The target is an archaeal transcriptional regulator of the ArsR family, and the binder is a nanobody.

Target sequence: MLQKSLFLKAYGDSPILRVLDFLVTFQDYDYSMKDIAKNAKIGYTTLKLFWKNLVDRKMIKQTRVVGKAKMYKLNTDNPEIKEFIKLYWLVIDRETDRLLKKEKEVTVQH

Starting nanobody: QVQLQESGGGLVQAGGSLRLSCAAAGRTQSIVAMGWFRQAPGKEREFVGTMNLHTDRTYYADSVKGRFIISRDNAKNTVYLQMNSLKPEDTAVYYCAARGPMLSSVLEYDYWGQGTQVTVSS

A model of the two together, with the target as the first chain:
Amino acid sequence: MLQKSLFLKAYGDSPILRVLDFLVTFQDYDYSMKDIAKNAKIGYTTLKLFWKNLVDRKMIKQTRVVGKAKMYKLNTDNPEIKEFIKLYWLVIDRETDRLLKKEKEVTVQH
Amino acid sequence: QVQLQESGGGLVQAGGSLRLSCAAAGRTQSIVAMGWFRQAPGKEREFVGTMNLHTDRTYYADSVKGRFIISRDNAKNTVYLQMNSLKPEDTAVYYCAARGPMLSSVLEYDYWGQGTQVTVSS
Repeated sequence: MLQKSLFLKAYGDSPILRVLDFLVTFQDYDYSMKDIAKNAKIGYTTLKLFWKNLVDRKMIKQTRVVGKAKMYKLNTDNPEIKEFIKLYWLVIDRETDRLLKKEKEVTVQH
Repeated sequence: QVQLQESGGGLVQAGGSLRLSCAAAGRTQSIVAMGWFRQAPGKEREFVGTMNLHTDRTYYADSVKGRFIISRDNAKNTVYLQMNSLKPEDTAVYYCAARGPMLSSVLEYDYWGQGTQVTVSS
């Protein structure tokens, strides 16, 4: 709560944005629903409220099954996801510059 | 996980130049900025300069602005610090640092190199 990612700080902090922020940033791996809830720092019950919609809209896709756990990752073949990723990095690039400018300003005061 | 390795440190006379390199390996696709810090004996680590890796925009501490230049080789995941007009006050261990998008606090970096010694003699 005290520290937010650059994206969440800029766009707001909601359960679905926490999930997308995590999945875009760490899109090299797949994850169980439990892993996603844990890493996005939301409750598993909260994730369940919107999970089916994400799957039905093809925003996420199942990759494999490990034991009883279904594994998922961001569906980067979906045009909507491609546009979200572009927006995500545009925001990150701008917010990174804002942060780095503040780093320079802090050193000027010393 | 990202690994950073500095190189290029050494002994140089005042007024001279030196170029430091920082090679990044591992999960480098998520890095948004790379920069340089330095620490002289008995002093706190201080910011030297940093680069936004997506826009190439650079930011420098006033003490080095105009003398130090950060550049990159995107093909090699390498960032450089060209240090010109060196002064004895620039003597320090220089650290490369990198950050991803999940940190938003000023001067907070995820990954650090081991450091390389730069000594400027009068």

Both chains are numbered sequentially, without an antibody numbering scheme. The starting design lies along a target helix bearing W89, I92, D93, T96, D97, L100 and E103, while its CDR3 also reaches the target's N-terminal segment. All structures and binding effects are computed rather than measured.

## Mutant 1

M51->N changes a CDR2 residue that only grazes target L100. The model suggests that affinity stays about where it was. Asparagine is equally peripheral, which probably explains the indifference. The parent sequence is retained.

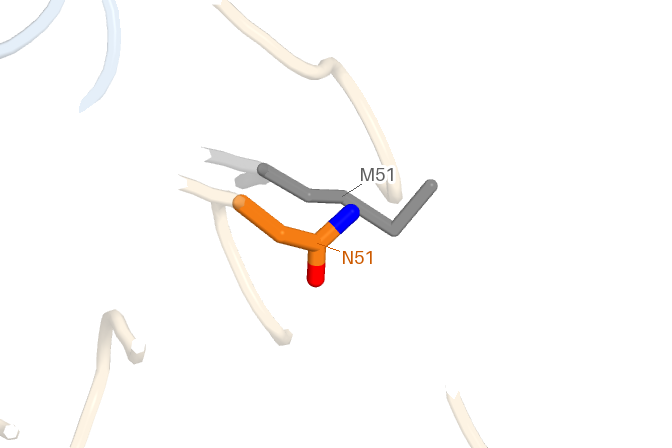
M51->N, with no target residue near enough to draw; close-ups show old side chains in gray, new ones in orange and target residues in blue. Each close-up shows one of several predicted models, with close polar atoms joined by dashes; some don't hold up in repeat predictions, and the text doesn't count them.

## Mutant 2

L107->V and Y109->W alter two CDR3 residues that pack against and hydrogen-bond to target E103. The mutant is predicted to bind worse and is dropped. No reliable complex emerges, although losing the tyrosine hydroxyl could cost a bond to the glutamate.

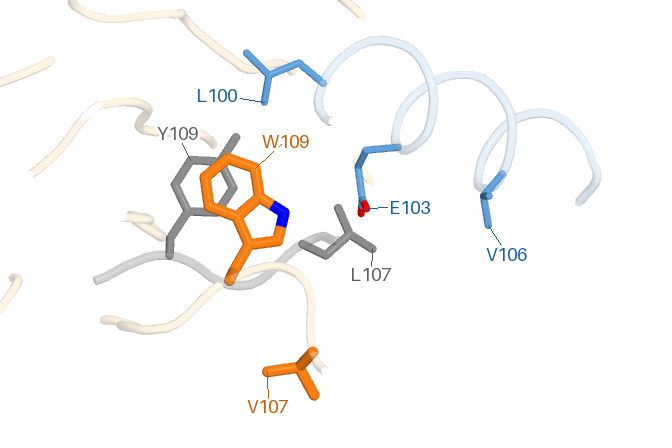
L107->V and Y109->W beside target L100, E103 and V106.

## Mutant 3

This mutant combines T55->D, R99->P, L107->M and E108->V. T55 rests on target D93, R99 touches target L99 and forms a salt bridge with target E103, and L107 and, marginally, E108 also meet that glutamate. Predicted affinity falls sharply, so the parent sequence stands. The pose is uncertain, but removing a salt bridge and placing an acid beside target D93 are plausible costs.

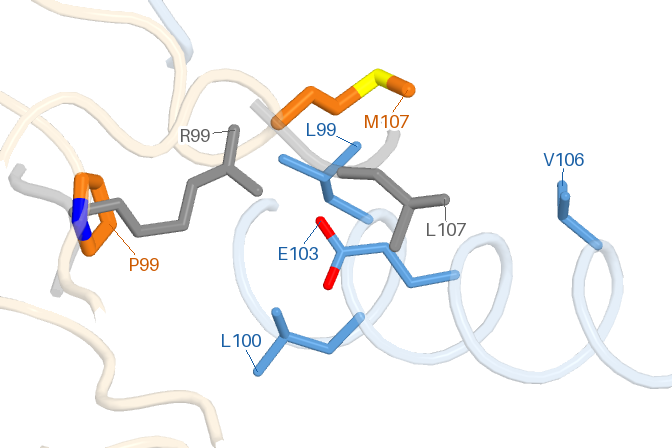
L107->M and R99->P overlaid on the parent pose, near target L99, L100 and E103.

## Mutant 4

S105->P and V106->L act in CDR3, where serine brushes target L99 and valine packs on target L99, K102, E103 and V106. The pair appears to boost binding in the model and enters the parent sequence. Leucine keeps only the target K102 and E103 contacts, and framework F47 gains target K104. Proline has no steady partner but may stiffen the loop.

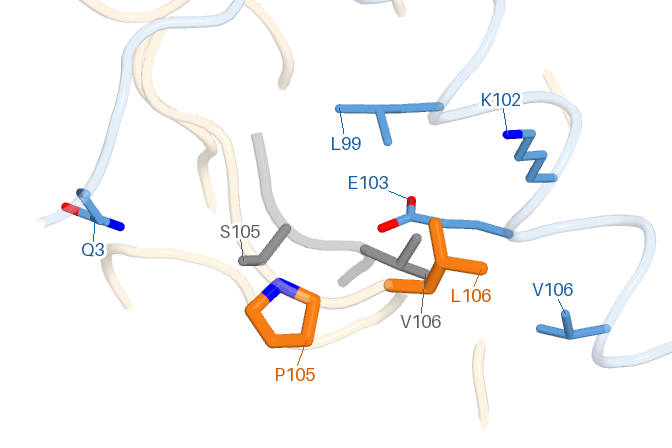
S105->P and V106->L with target Q3, L99, K102, E103 and V106.

## Mutant 5

The substitutions are Q29->F, A33->L, R57->A and L106->V. Q29 has no stable contact, A33 touches target L100, R57 pairs with target D97, and L106 meets target K102 and E103. The mutant is predicted to bind less well and is discarded. It docks unconvincingly, and the lost arginine salt bridge is one possible cause.

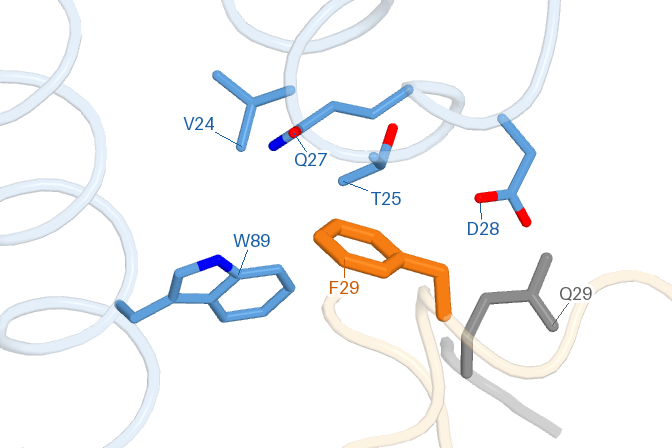
Q29->F near target V24, T25, D28 and W89.

## Mutant 6

A33->L and T50->S change residues touching target L100, while L103->G and L107->P change leucines packed against target L6 and K9, and target E103 and V106, respectively. Computed affinity is much lower, and none is kept. The placement is unresolved, but both leucine replacements remove hydrophobic surface and could distort CDR3.

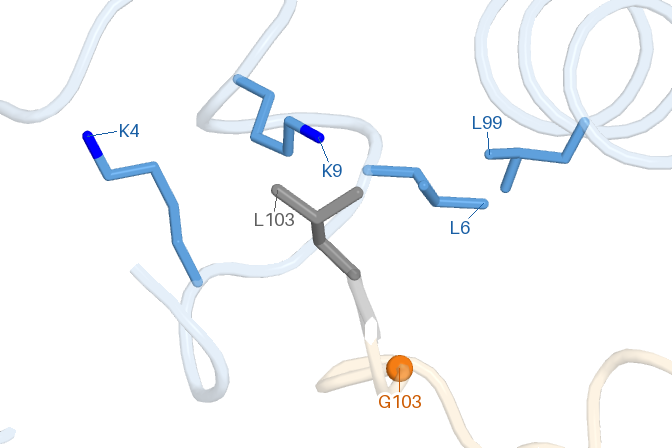
L103->G beside target K4, L6, K9 and L99.

## Mutant 7

This mutant carries S30->G, A33->F, M102->P and L106->V. S30 skims target T25, A33 touches target L100, M102 lies along target Q3 to S5, and L106 meets target K102 and E103. The model suggests higher affinity, and all four join the parent sequence.

The pose shifts. F33 packs on target I92 and T96, P102 forms a backbone hydrogen bond with target L6, and V106 covers target L99 and L100, while G30 remains peripheral. The aromatic ring and a stiffer CDR3 may suit the nonpolar helix face, though no substitution is isolated.

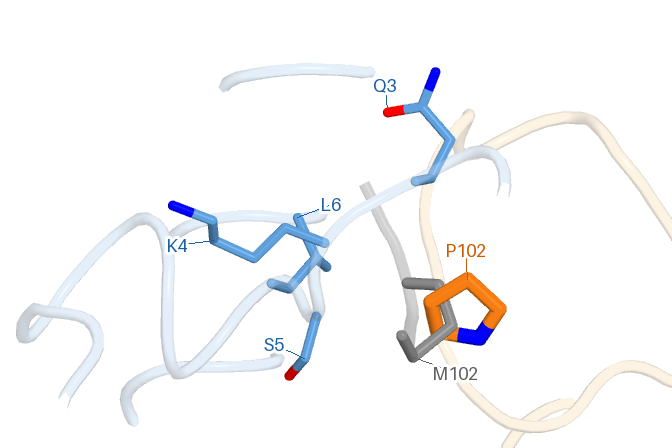
M102->P alongside target Q3, K4, S5 and L6.

## Mutant 8

H54->R and R57->S alter CDR2, where histidine packs on target W89 and arginine touches target D93 and pairs with target D97. The mutant is expected to bind far worse and is not adopted. In a shifted pose, R54 still meets target W89 but S57 has no steady contact. The new arginine apparently cannot replace the lost salt bridge.

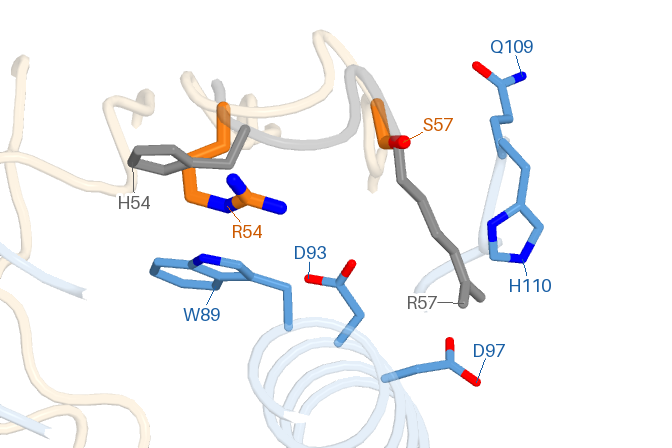
H54->R and R57->S with target W89, D93 and D97.

## Mutant 9

N52->K and H54->W replace a hydrogen-bond partner of target D93 and the histidine on target W89. The prediction is a large loss in affinity, leaving the parent sequence unchanged. K52 forms salt bridges with target D93 and D97, and W54 spreads over target W89, I92 and D93. However, the binder moves, separating F33 from target I92 and T55 from target W89, so the added bulk may disrupt the existing fit.

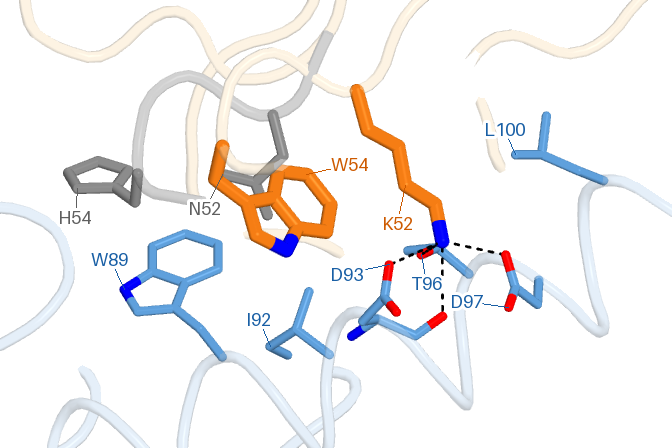
N52->K and H54->W among target W89, I92, D93, T96 and D97.

## Mutant 10

V32->W, H54->W, R57->Y and P102->T come together. V32 and H54 touch target W89, R57 pairs with target D97, and P102 contacts target Q3 and L6. Modelled binding is severely compromised, and the set is dropped. Both tryptophans reach target W89 and further residues, but the pose shifts and the salt bridge and P102's backbone bond disappear. The extra packing probably cannot offset these losses.

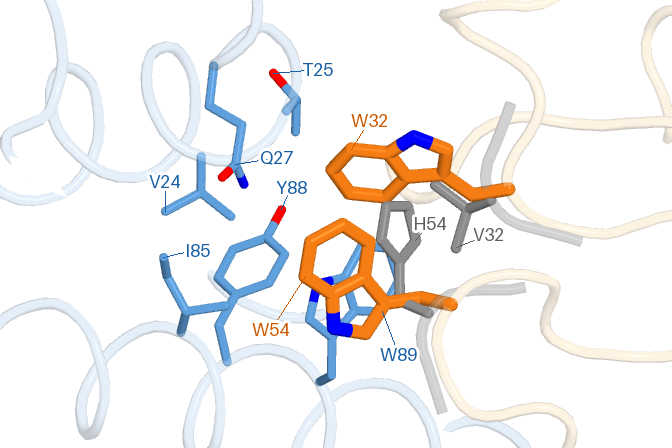
V32->W and H54->W near target V24, T25, I85, Y88 and W89.

## Mutant 11

Y59->D and L107->W replace a tyrosine that hydrogen-bonds to target D93 and covers target T96, D97 and L100, and a leucine on target L100 and E103. The model puts affinity far lower, so neither is retained. No dependable pose results. Aspartate would remove ring packing and could repel the two target aspartates.

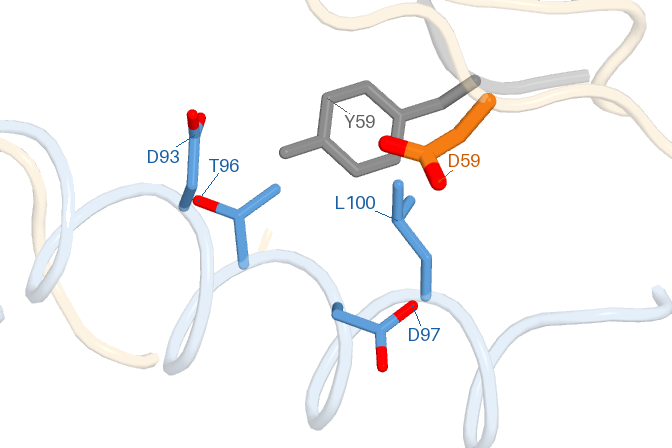
Y59->D facing target D93, T96, D97 and L100.

## Mutant 12

N52->Y and T55->H change two small polar residues hydrogen-bonded to target D93, with T55 also touching target W89. Predicted affinity drops steeply, and the parent sequence stays. The complex is poorly defined, but two rings may not fit where short side chains bond to the aspartate.

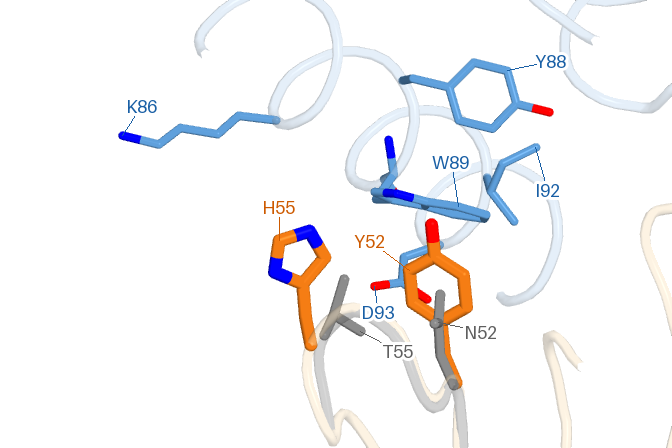
N52->Y and T55->H overlaid on the parent pose, near target W89, I92 and D93.

## Mutant 13

Q29->I changes a CDR1 residue touching target Y29, and L53->I a CDR2 residue without steady contact. The mutant is expected to bind better and becomes the parent sequence. I29 packs on target F26, D28 and Y29, while I53 still has no partner. A hydrophobic side chain against this aromatic loop is the likelier contributor, although the two are not tested separately.

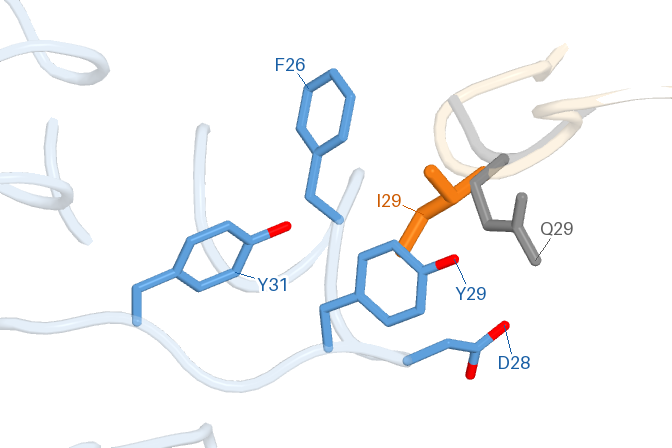
Q29->I beside target F26, D28 and Y29.

## Mutant 14

F33->L and P102->R replace two residues packed on target I92; F33 also touches target T96, and P102 bonds to the target L6 backbone. The mutant is predicted to bind much worse and is set aside. The binder shifts, L33 lies on target T96 and L100, and R102 only grazes target M1. Both leave target I92, and I29 loses target F26 and Y29, suggesting that the original pair helps hold the pose.

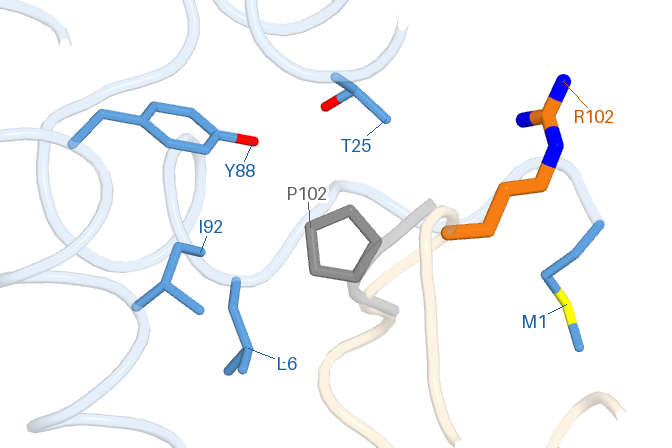
P102->R with target M1, L6, Y88 and I92.

## Mutant 15

V32->S changes a CDR1 residue packed on target W89. The computed result is a gain in affinity, and serine is carried forward. It keeps that contact, while R27, P101 and P102 gain packing on target Y29, T25 and Y88, respectively. The smaller side chain may let the surrounding loops settle closer.

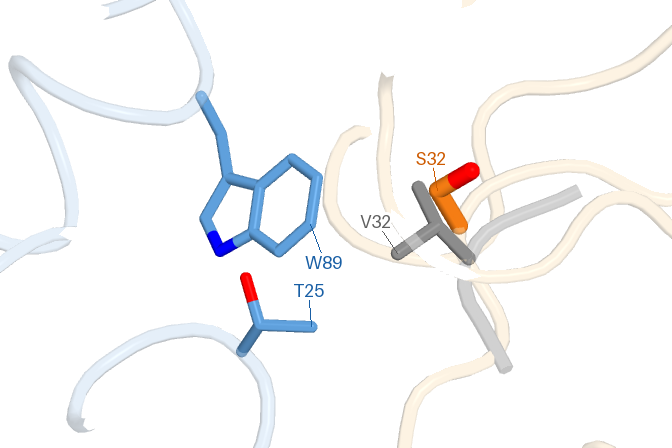
V32->S next to target T25 and W89.

## Mutant 16

T55->K and P105->F replace a threonine that touches target W89 and bonds to target D93, and a proline skirting target L2, Q3 and E103. Binding appears far weaker in the model, and neither is kept. K55 loses target D93 despite its opposite charge. F105 reaches target M1 and Q3, but P102, L103 and V106 each lose a contact, possibly because CDR3 rearranges without the proline.

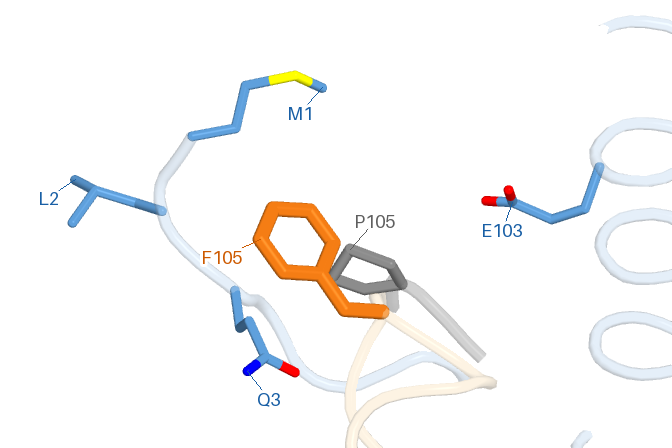
P105->F near target M1, L2, Q3 and E103.

## Final design and site preferences

The best design is mutant 15, which has a confidently modelled interface and is predicted to bind far better than the start. Its net substitutions are Q29->I, S30->G, V32->S, A33->F, L53->I, M102->P and S105->P.

Final nanobody: QVQLQESGGGLVQAGGSLRLSCAAAGRTIGISFMGWFRQAPGKEREFVGTMNIHTDRTYYADSVKGRFIISRDNAKNTVYLQMNSLKPEDTAVYYCAARGPPLSPVLEYDYWGQGTQVTVSS

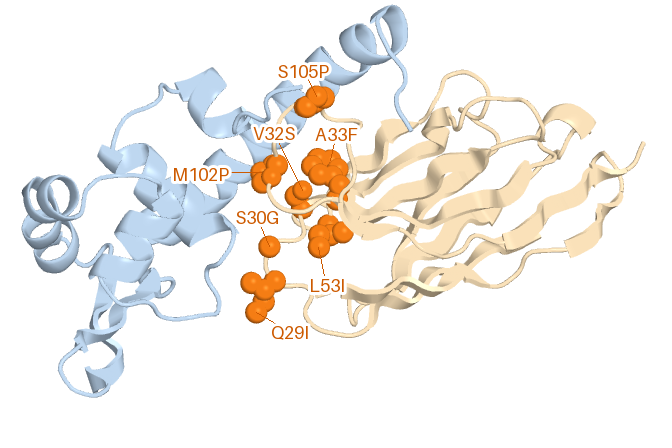
The final complex, with the target in pale blue, the binder in pale orange and side chains that differ from the start as orange spheres.

Most substitutions come in groups, so preferences at single positions are largely inferred. At target D93 and D97, the predictions favor short hydrogen-bonding side chains at binder N52 and T55, a salt bridge from R57, and the hydroxyl and ring of Y59. Around target W89, they favor modest size, with binder S32 and H54.

Nonpolar contacts carry much of the rest: binder F33 on target I92 and T96, V106 and L107 on target L100, and I29 on target F26 and Y29. In CDR3, the favored arrangement has P102 against target Y88, W89 and I92, L103 along the target's N-terminal segment, backbone bonds to that segment, and proline at 105.

The predictions argue against bulky replacements at binder positions 32, 52, 54 and 55, acids facing the target aspartates, and the removal of R57, L107 or the introduced prolines. Added contacts or salt bridges are not favored when they displace the rest of the interface.